Sequence edits to a minibinder against a bacterial HicB-like antitoxin

The target is a bacterial protein containing a HicB-like antitoxin domain.

Target sequence: MGWVDLKYPYKIETLSEEEGGGFLITYPDLPGCISDGDTIEEAIAMGEDARRAWIETRLEQGLEVPMPFSGANYSR

Starting minibinder: RKRRRFFLAVRRFYKGTDDPVIVRAIIKYLLRRFPDPEMNERLSDILERLRASSPEEAPEIIREFLDLIDELIERQ

Structure prediction before any mutation:
């Protein structure tokens, strides 16, 4: 039950003007967990919301939640 | 504005996916993030059909999700 309190590493990238600008946040350990913001601070805050929803969805389905740093080798 | 940017990100990260679990997760996040009754009715329909789908049925439903994302990008 403490999964939402764990610190998951994230990546921040800038989005091009064509992509709408701002910042994208992704979580290497949580495939498909993404969000965005107009600033890095906003992207991080929105990313926390996305992370909680991602984890909640897995728990609702009785699935395992990946541990932090488990996805470092998946980026290949 | 922010909606289109995020829909572009969803398309980028979910194009070509065959994983119904992460598609269900991102749909649930979209439902929480954007209070849009018409969009959310369509997303909820896809979510319920995906939840009830067999492995053979899921790819078509995932394609319907991605088509909706494309439609939303074009409409803004």
């Amino acid at each position: 039950m403490g999964w939402v309190d764990l610190k998951y590493p994230y990546k921040i990238e800038t989005l091009s003007e064509e992509e709408g600008g701002g910042f994208l946040i992704t979580y290497p350990d949580l495939p498909g967990c993404i969000s965005d913001g107009d600033t890095i601070e906003e992207a991080i805050a929105m990313g926390e919301d996305a992370r909680r929803a991602w984890i909640e969805t897995r728990l609702e389905q009785g699935l395992e939640v990946p541990m932090p740093f488990s996805g470092a080798n998946y980026s290949r | 504005r922010k909606r289109r940017r995020f829909f572009l990100a969803v398309r980028r990260f979910y194009k070509g996916t065959d994983d119904p679990v992460i598609v269900r997760a991102i749909i649930k996040y979209l439902l929480r993030r954007f209070p849009d009754p018409e969009m959310n009715e369509r997303l909820s329909d896809i979510l319920e059909r995906l939840r009830a789908s067999s492995p053979e049925e899921a790819p078509e439903i995932i394609r319907e999700f991605l088509d909706l994302i494309d439609e939303l990008i074009e409409r803004q």

All structures, gains, losses and neutral effects described here are computed, not measured.

The starting design is the initial reference. K2R/F6N/Y29I/R33W alters binder Lys2 and Arg33, which pair with target carboxylates, Phe6, which lies on the target strand from Ile34 to Asp36, and Tyr29, which hydrogen-bonds to target Ser35. The variant is predicted to bind far more weakly. It cannot be placed reliably on the target, so contacts offer no explanation.

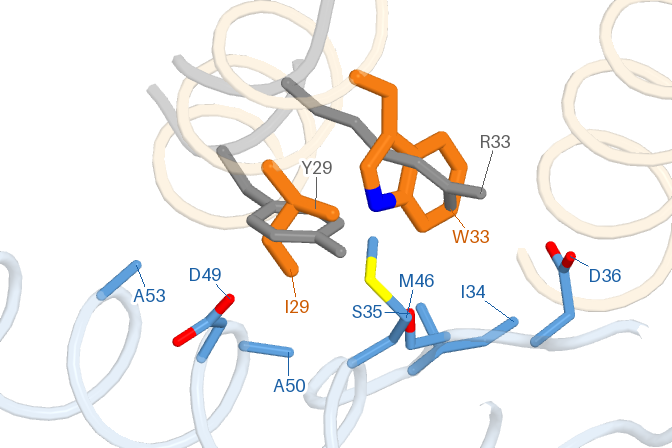
Y29I and R33W near target Ser35, Asp36 and Met46, with old side chains gray, new ones orange and target residues blue. Each close-up shows one of several predicted models, with close polar atoms joined by dashes; the text goes by what most predictions agree on, which may be fewer bonds.

Y29H edits only the helix 2 tyrosine, which rests against target Ser35, Asp49 and Ala50. The result is a predicted gain, and this variant becomes the reference. His29 preserves those contacts and adds a hydrogen bond to target Asp49. Its compact ring, with two nitrogens, probably suits bridging the serine and the aspartate.

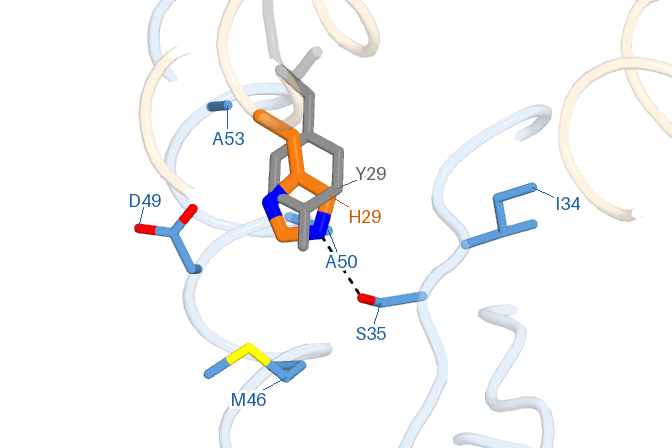
Y29H beside target Ser35, Asp49 and Ala50.

F6I/V21F/A25G/H29T replaces that histidine and binder Phe6, along with Val21, on target Thr57 and Leu63, and Ala25, on target Trp54 and Thr57. It is far inferior by the score. Thr29 makes neither of the histidine's hydrogen bonds, Gly25 has no lasting contact, and Ile6 misses target Asp36. These smaller residues may share the blame.

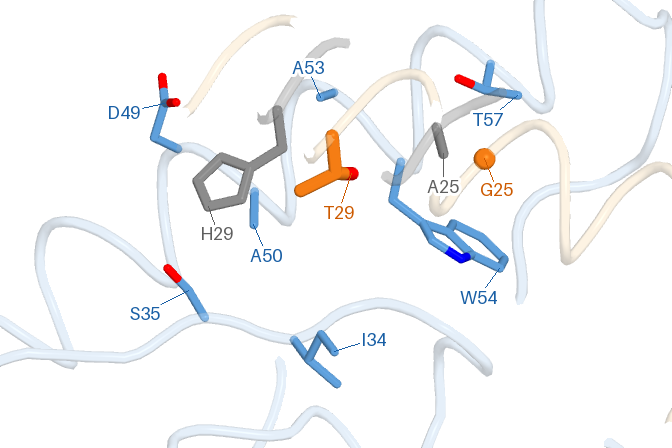
H29T and A25G with target Ser35, Asp49, Trp54 and Thr57.

K28L removes a lysine that hydrogen-bonds to target Thr57 and forms a salt bridge with Glu60. Predicted binding is essentially unchanged, and the reference stays. Leu28 settles against target Ala53 while binder Arg51 takes over the salt bridge, which may offset the loss.

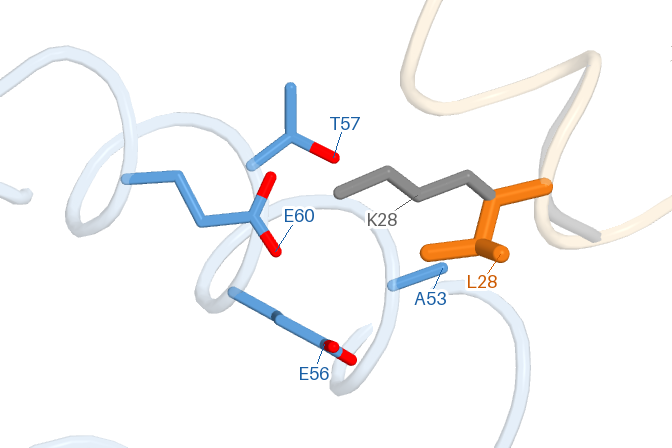
K28L near target Ala53, Thr57 and Glu60.

F13Q changes a helix 1 ring that covers target Leu24, Thr26 and Ile34. The variant is predicted to bind worse. Gln13 touches target Gly32 and Ile34 but leaves Leu24 and Thr26, suggesting that a flexible amide covers this largely nonpolar patch less well than a ring.

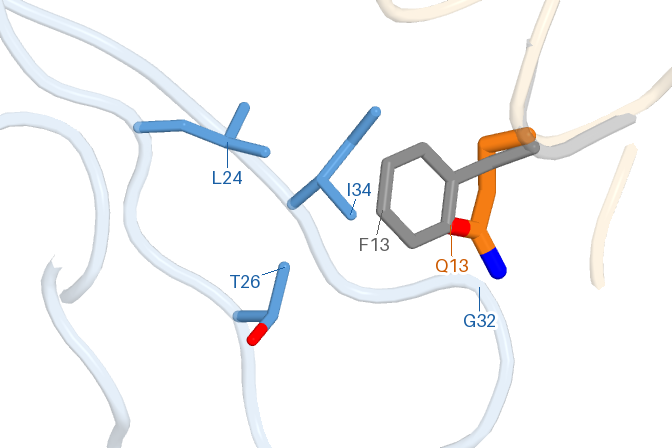
F13Q with target Leu24, Thr26, Gly32 and Ile34.

F6N/V10I/Y14F/A25S edits binder Phe6 and Ala25 together with Val10, which grazes target Ile34, and Tyr14, which hydrogen-bonds to the backbone of target Gly32. A large predicted loss follows. Asn6 only brushes the target strand and Phe14 loses steady contact, whereas Ile10 and Ser25 keep their predecessors' partners. Lost packing at position 6 is a plausible cause, though it is not isolated.

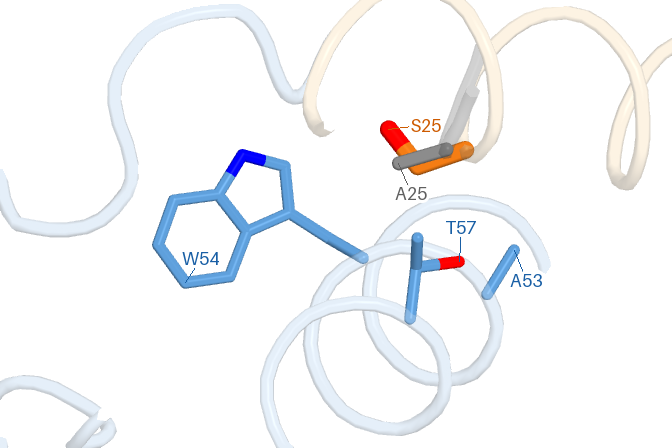
A25S beside target Ala53, Trp54 and Thr57.

K2R exchanges the lysine paired with target Asp38 and Glu42 for another cation. The predicted effect is neutral, and the edit is not kept. Arg2 pairs only with Asp38, so the Glu42 interaction appears to matter little.

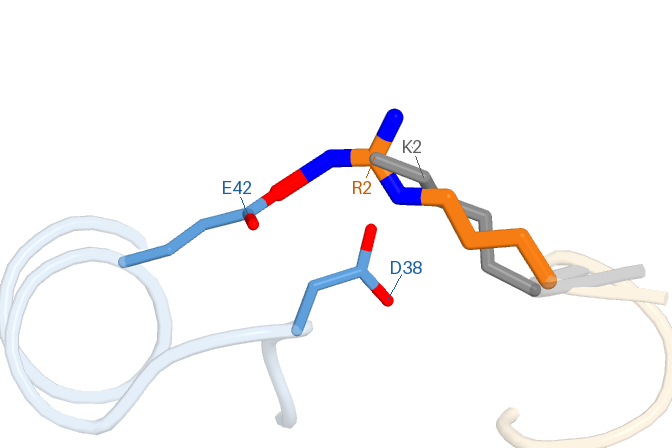
K2R with target Asp38 and Glu42.

H29K replaces the histidine linking target Ser35 and Asp49. This variant is predicted to bind much more weakly. Lys29 still bonds to Ser35 but, despite its charge, fails to engage Asp49, and binder Arg32 loses its bond to that residue's backbone. The site seems to depend more on geometry than on positive charge.

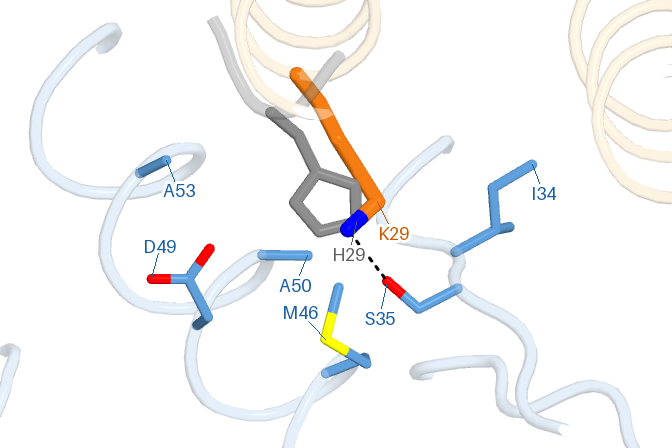
H29K near target Ser35, Asp49 and Ala50.

Y14F/A25T/K28E/R33F changes binder Tyr14, on target Gly32, Ala25 and Lys28, both on target Thr57, and Arg33, which bonds to target Ser35 and Asp36. The predicted loss is large, and no dependable bound structure emerges. Placing a carboxylate near target Glu60 and removing the partner of Asp36 could both hurt, but this is conjecture.

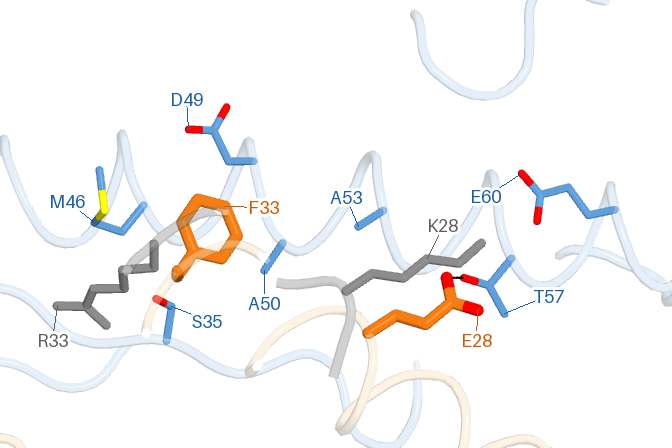
R33F and K28E with target Ser35, Met46, Thr57 and Glu60.

A9L/Y14F/K28L/L47R edits binder Tyr14 and Lys28 again, plus Ala9, which scarcely reaches target Leu24 and Ile34, and Leu47, a helix 3 residue with no stable target contact. The variant is predicted to bind more tightly, and all four edits enter the reference. Leu9 fits against target Leu15, Leu24 and Asp36, and Phe14 stays on Gly32 without the hydrogen bond. Leu28 meets target Ala53, while Arg47 supplies the bonds to Thr57 and Glu60 that Lys28 made. Since K28L alone is neutral, the gain probably involves added packing at position 9, the new arginine, or both.

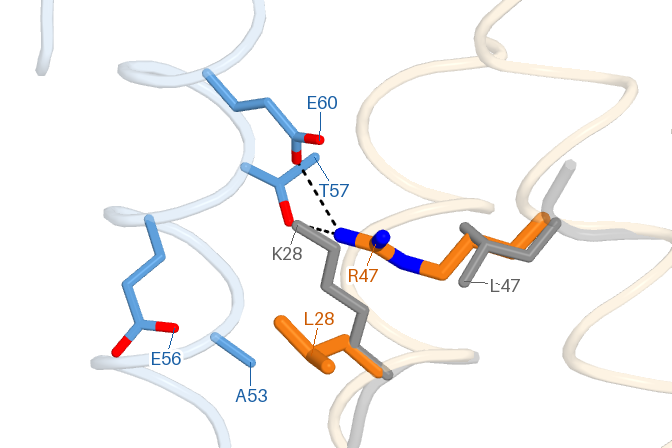
K28L and L47R near target Ala53, Thr57 and Glu60.

L9M/F14E/R33Y/R47K alters binder Leu9 and Phe14, which contact target Leu24 and Gly32 respectively, and the arginines paired with target Asp36 and Glu60. It is predicted to bind far worse. Met9 remains packed, but Glu14 and Lys47 have no steady partners, and Tyr33 retains only target Met46. Losing both arginines' polar bonds probably contributes.

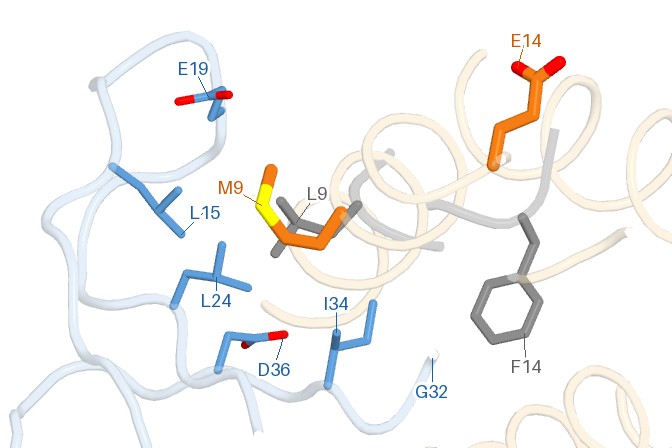
L9M and F14E with target Leu15, Glu19, Leu24 and Gly32.

E41A trims a helix 3 glutamate that makes no persistent contact with the target. The variant is about level by the score and is not adopted. Ala41 is equally uninvolved, as expected outside the interface.

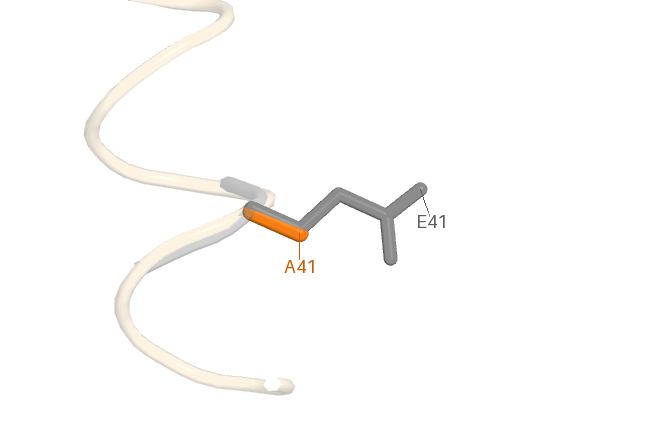
E41A, with no target residue close enough to draw.

R5L/V21L/I26S/L28G replaces binder Arg5, which pairs with target Asp36 and Asp38, and Val21, Ile26 and Leu28, which lie by target Leu63, Ile34 and Ala53 respectively. The outcome is a large predicted loss. Leu5 touches only target Gly20, and Ser26 and Gly28 make little or no contact. The broader packing of Leu21 apparently cannot make up for these losses.

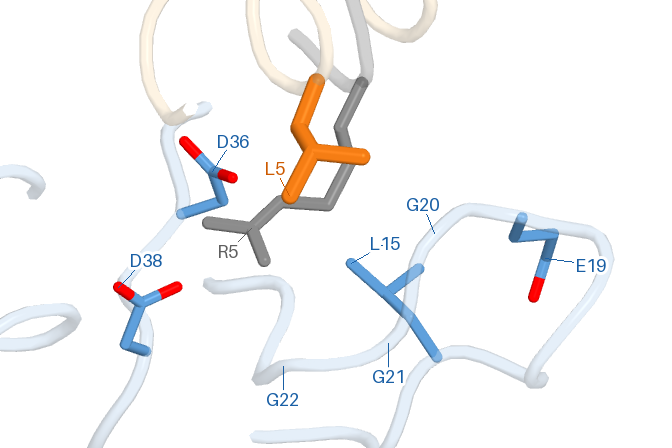
R5L near target Leu15, Gly20, Asp36 and Asp38.

I22F/I26V/L28Q/H29Y changes two isoleucines that skim target Gly32, the leucine on target Ala53 and the bridging histidine. By the score it is far inferior. Phe22 gains packing against target Pro31 and Trp54, but Tyr29 lacks the hydrogen bond to target Asp49, and binder Arg32 also releases that residue. This agrees with the earlier preference for histidine, although the other edits may contribute.

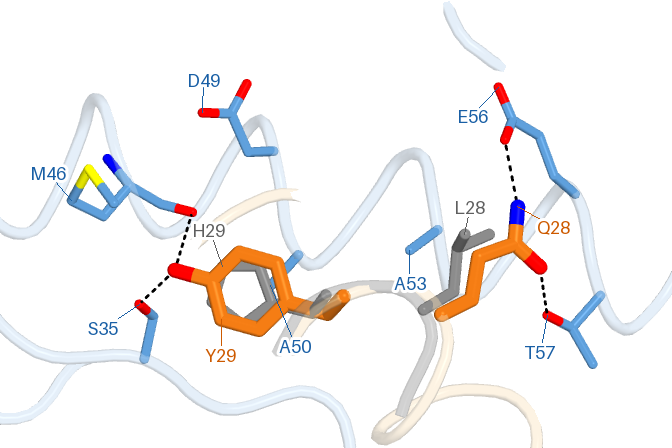
H29Y and L28Q with target Ser35, Met46, Asp49 and Ala53.

R24M removes an arginine that touches target Thr57 and bonds to Glu60 and Gln61. Predicted binding is about the same, and the reference is retained. Met24 lies along Thr57 and Gln61, so packing may substitute for polar bonds here.

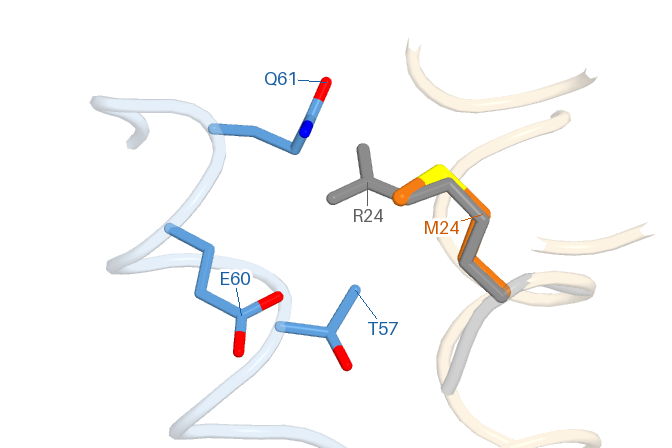
R24M beside target Thr57, Glu60 and Gln61.

R51K edits a helix 3 arginine in marginal contact with target Glu60. No clear change is predicted, and the edit is left out. Lys51 forms a salt bridge with Glu60, which perhaps adds little because binder Arg47 already pairs with it.

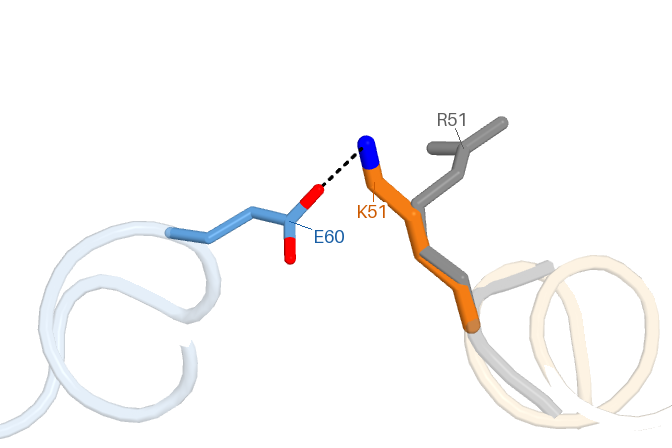
R51K with target Glu60.

F13H puts a more polar ring in place of the phenylalanine on target Leu24, Thr26 and Ile34. The variant is comparable by the score and is not carried forward. Unlike glutamine, histidine retains Leu24 as well as Ile34, supporting the inference that a flat ring suits this patch.

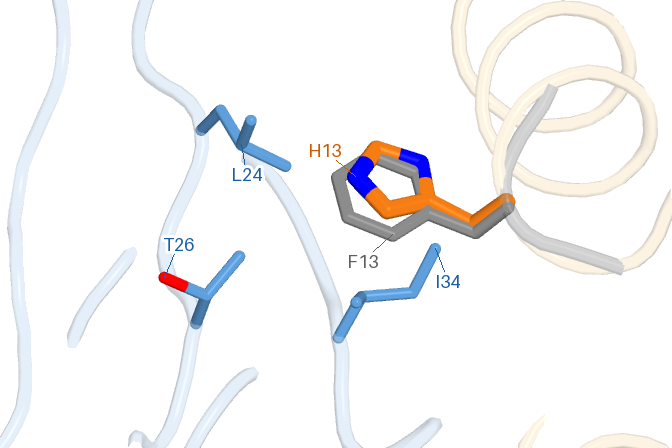
F13H near target Leu24, Thr26 and Ile34.

The best design overall carries A9L/Y14F/K28L/Y29H/L47R and is predicted to bind far more tightly than the start, with a confidently modelled interface.

Final sequence: RKRRRFFLLVRRFFKGTDDPVIVRAIILHLLRRFPDPEMNERLSDIRERLRASSPEEAPEIIREFLDLIDELIERQ

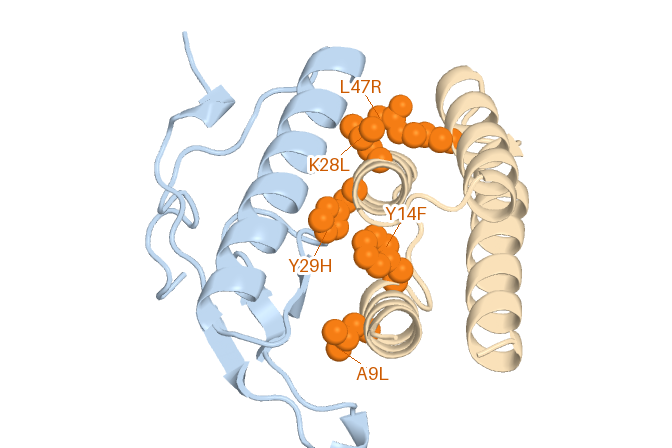
The final complex, with the target pale blue, the binder pale orange and side chains that differ from the start as orange spheres.

The predictions favor a binder that covers the target's exposed strands with nonpolar side chains and meets its carboxylates with well-placed polar groups. Single edits give the firmest guidance: histidine at binder position 29 to bridge target Ser35 and Asp49, and a ring at position 13 over target Leu24 and Ile34. Combined edits suggest keeping binder Phe6 and Leu9 on the strands, Ala25 against target Trp54, Arg5 and Arg33 around target Asp36, and Arg47 at target Thr57 and Glu60 alongside binder Leu28. Binder positions 2, 24, 41 and 51 tolerate the single replacements tried. The predictions disfavor lysine or tyrosine at position 29, glutamine at 13, and combinations that shrink packing residues or strip the arginines at 5, 33 or 47.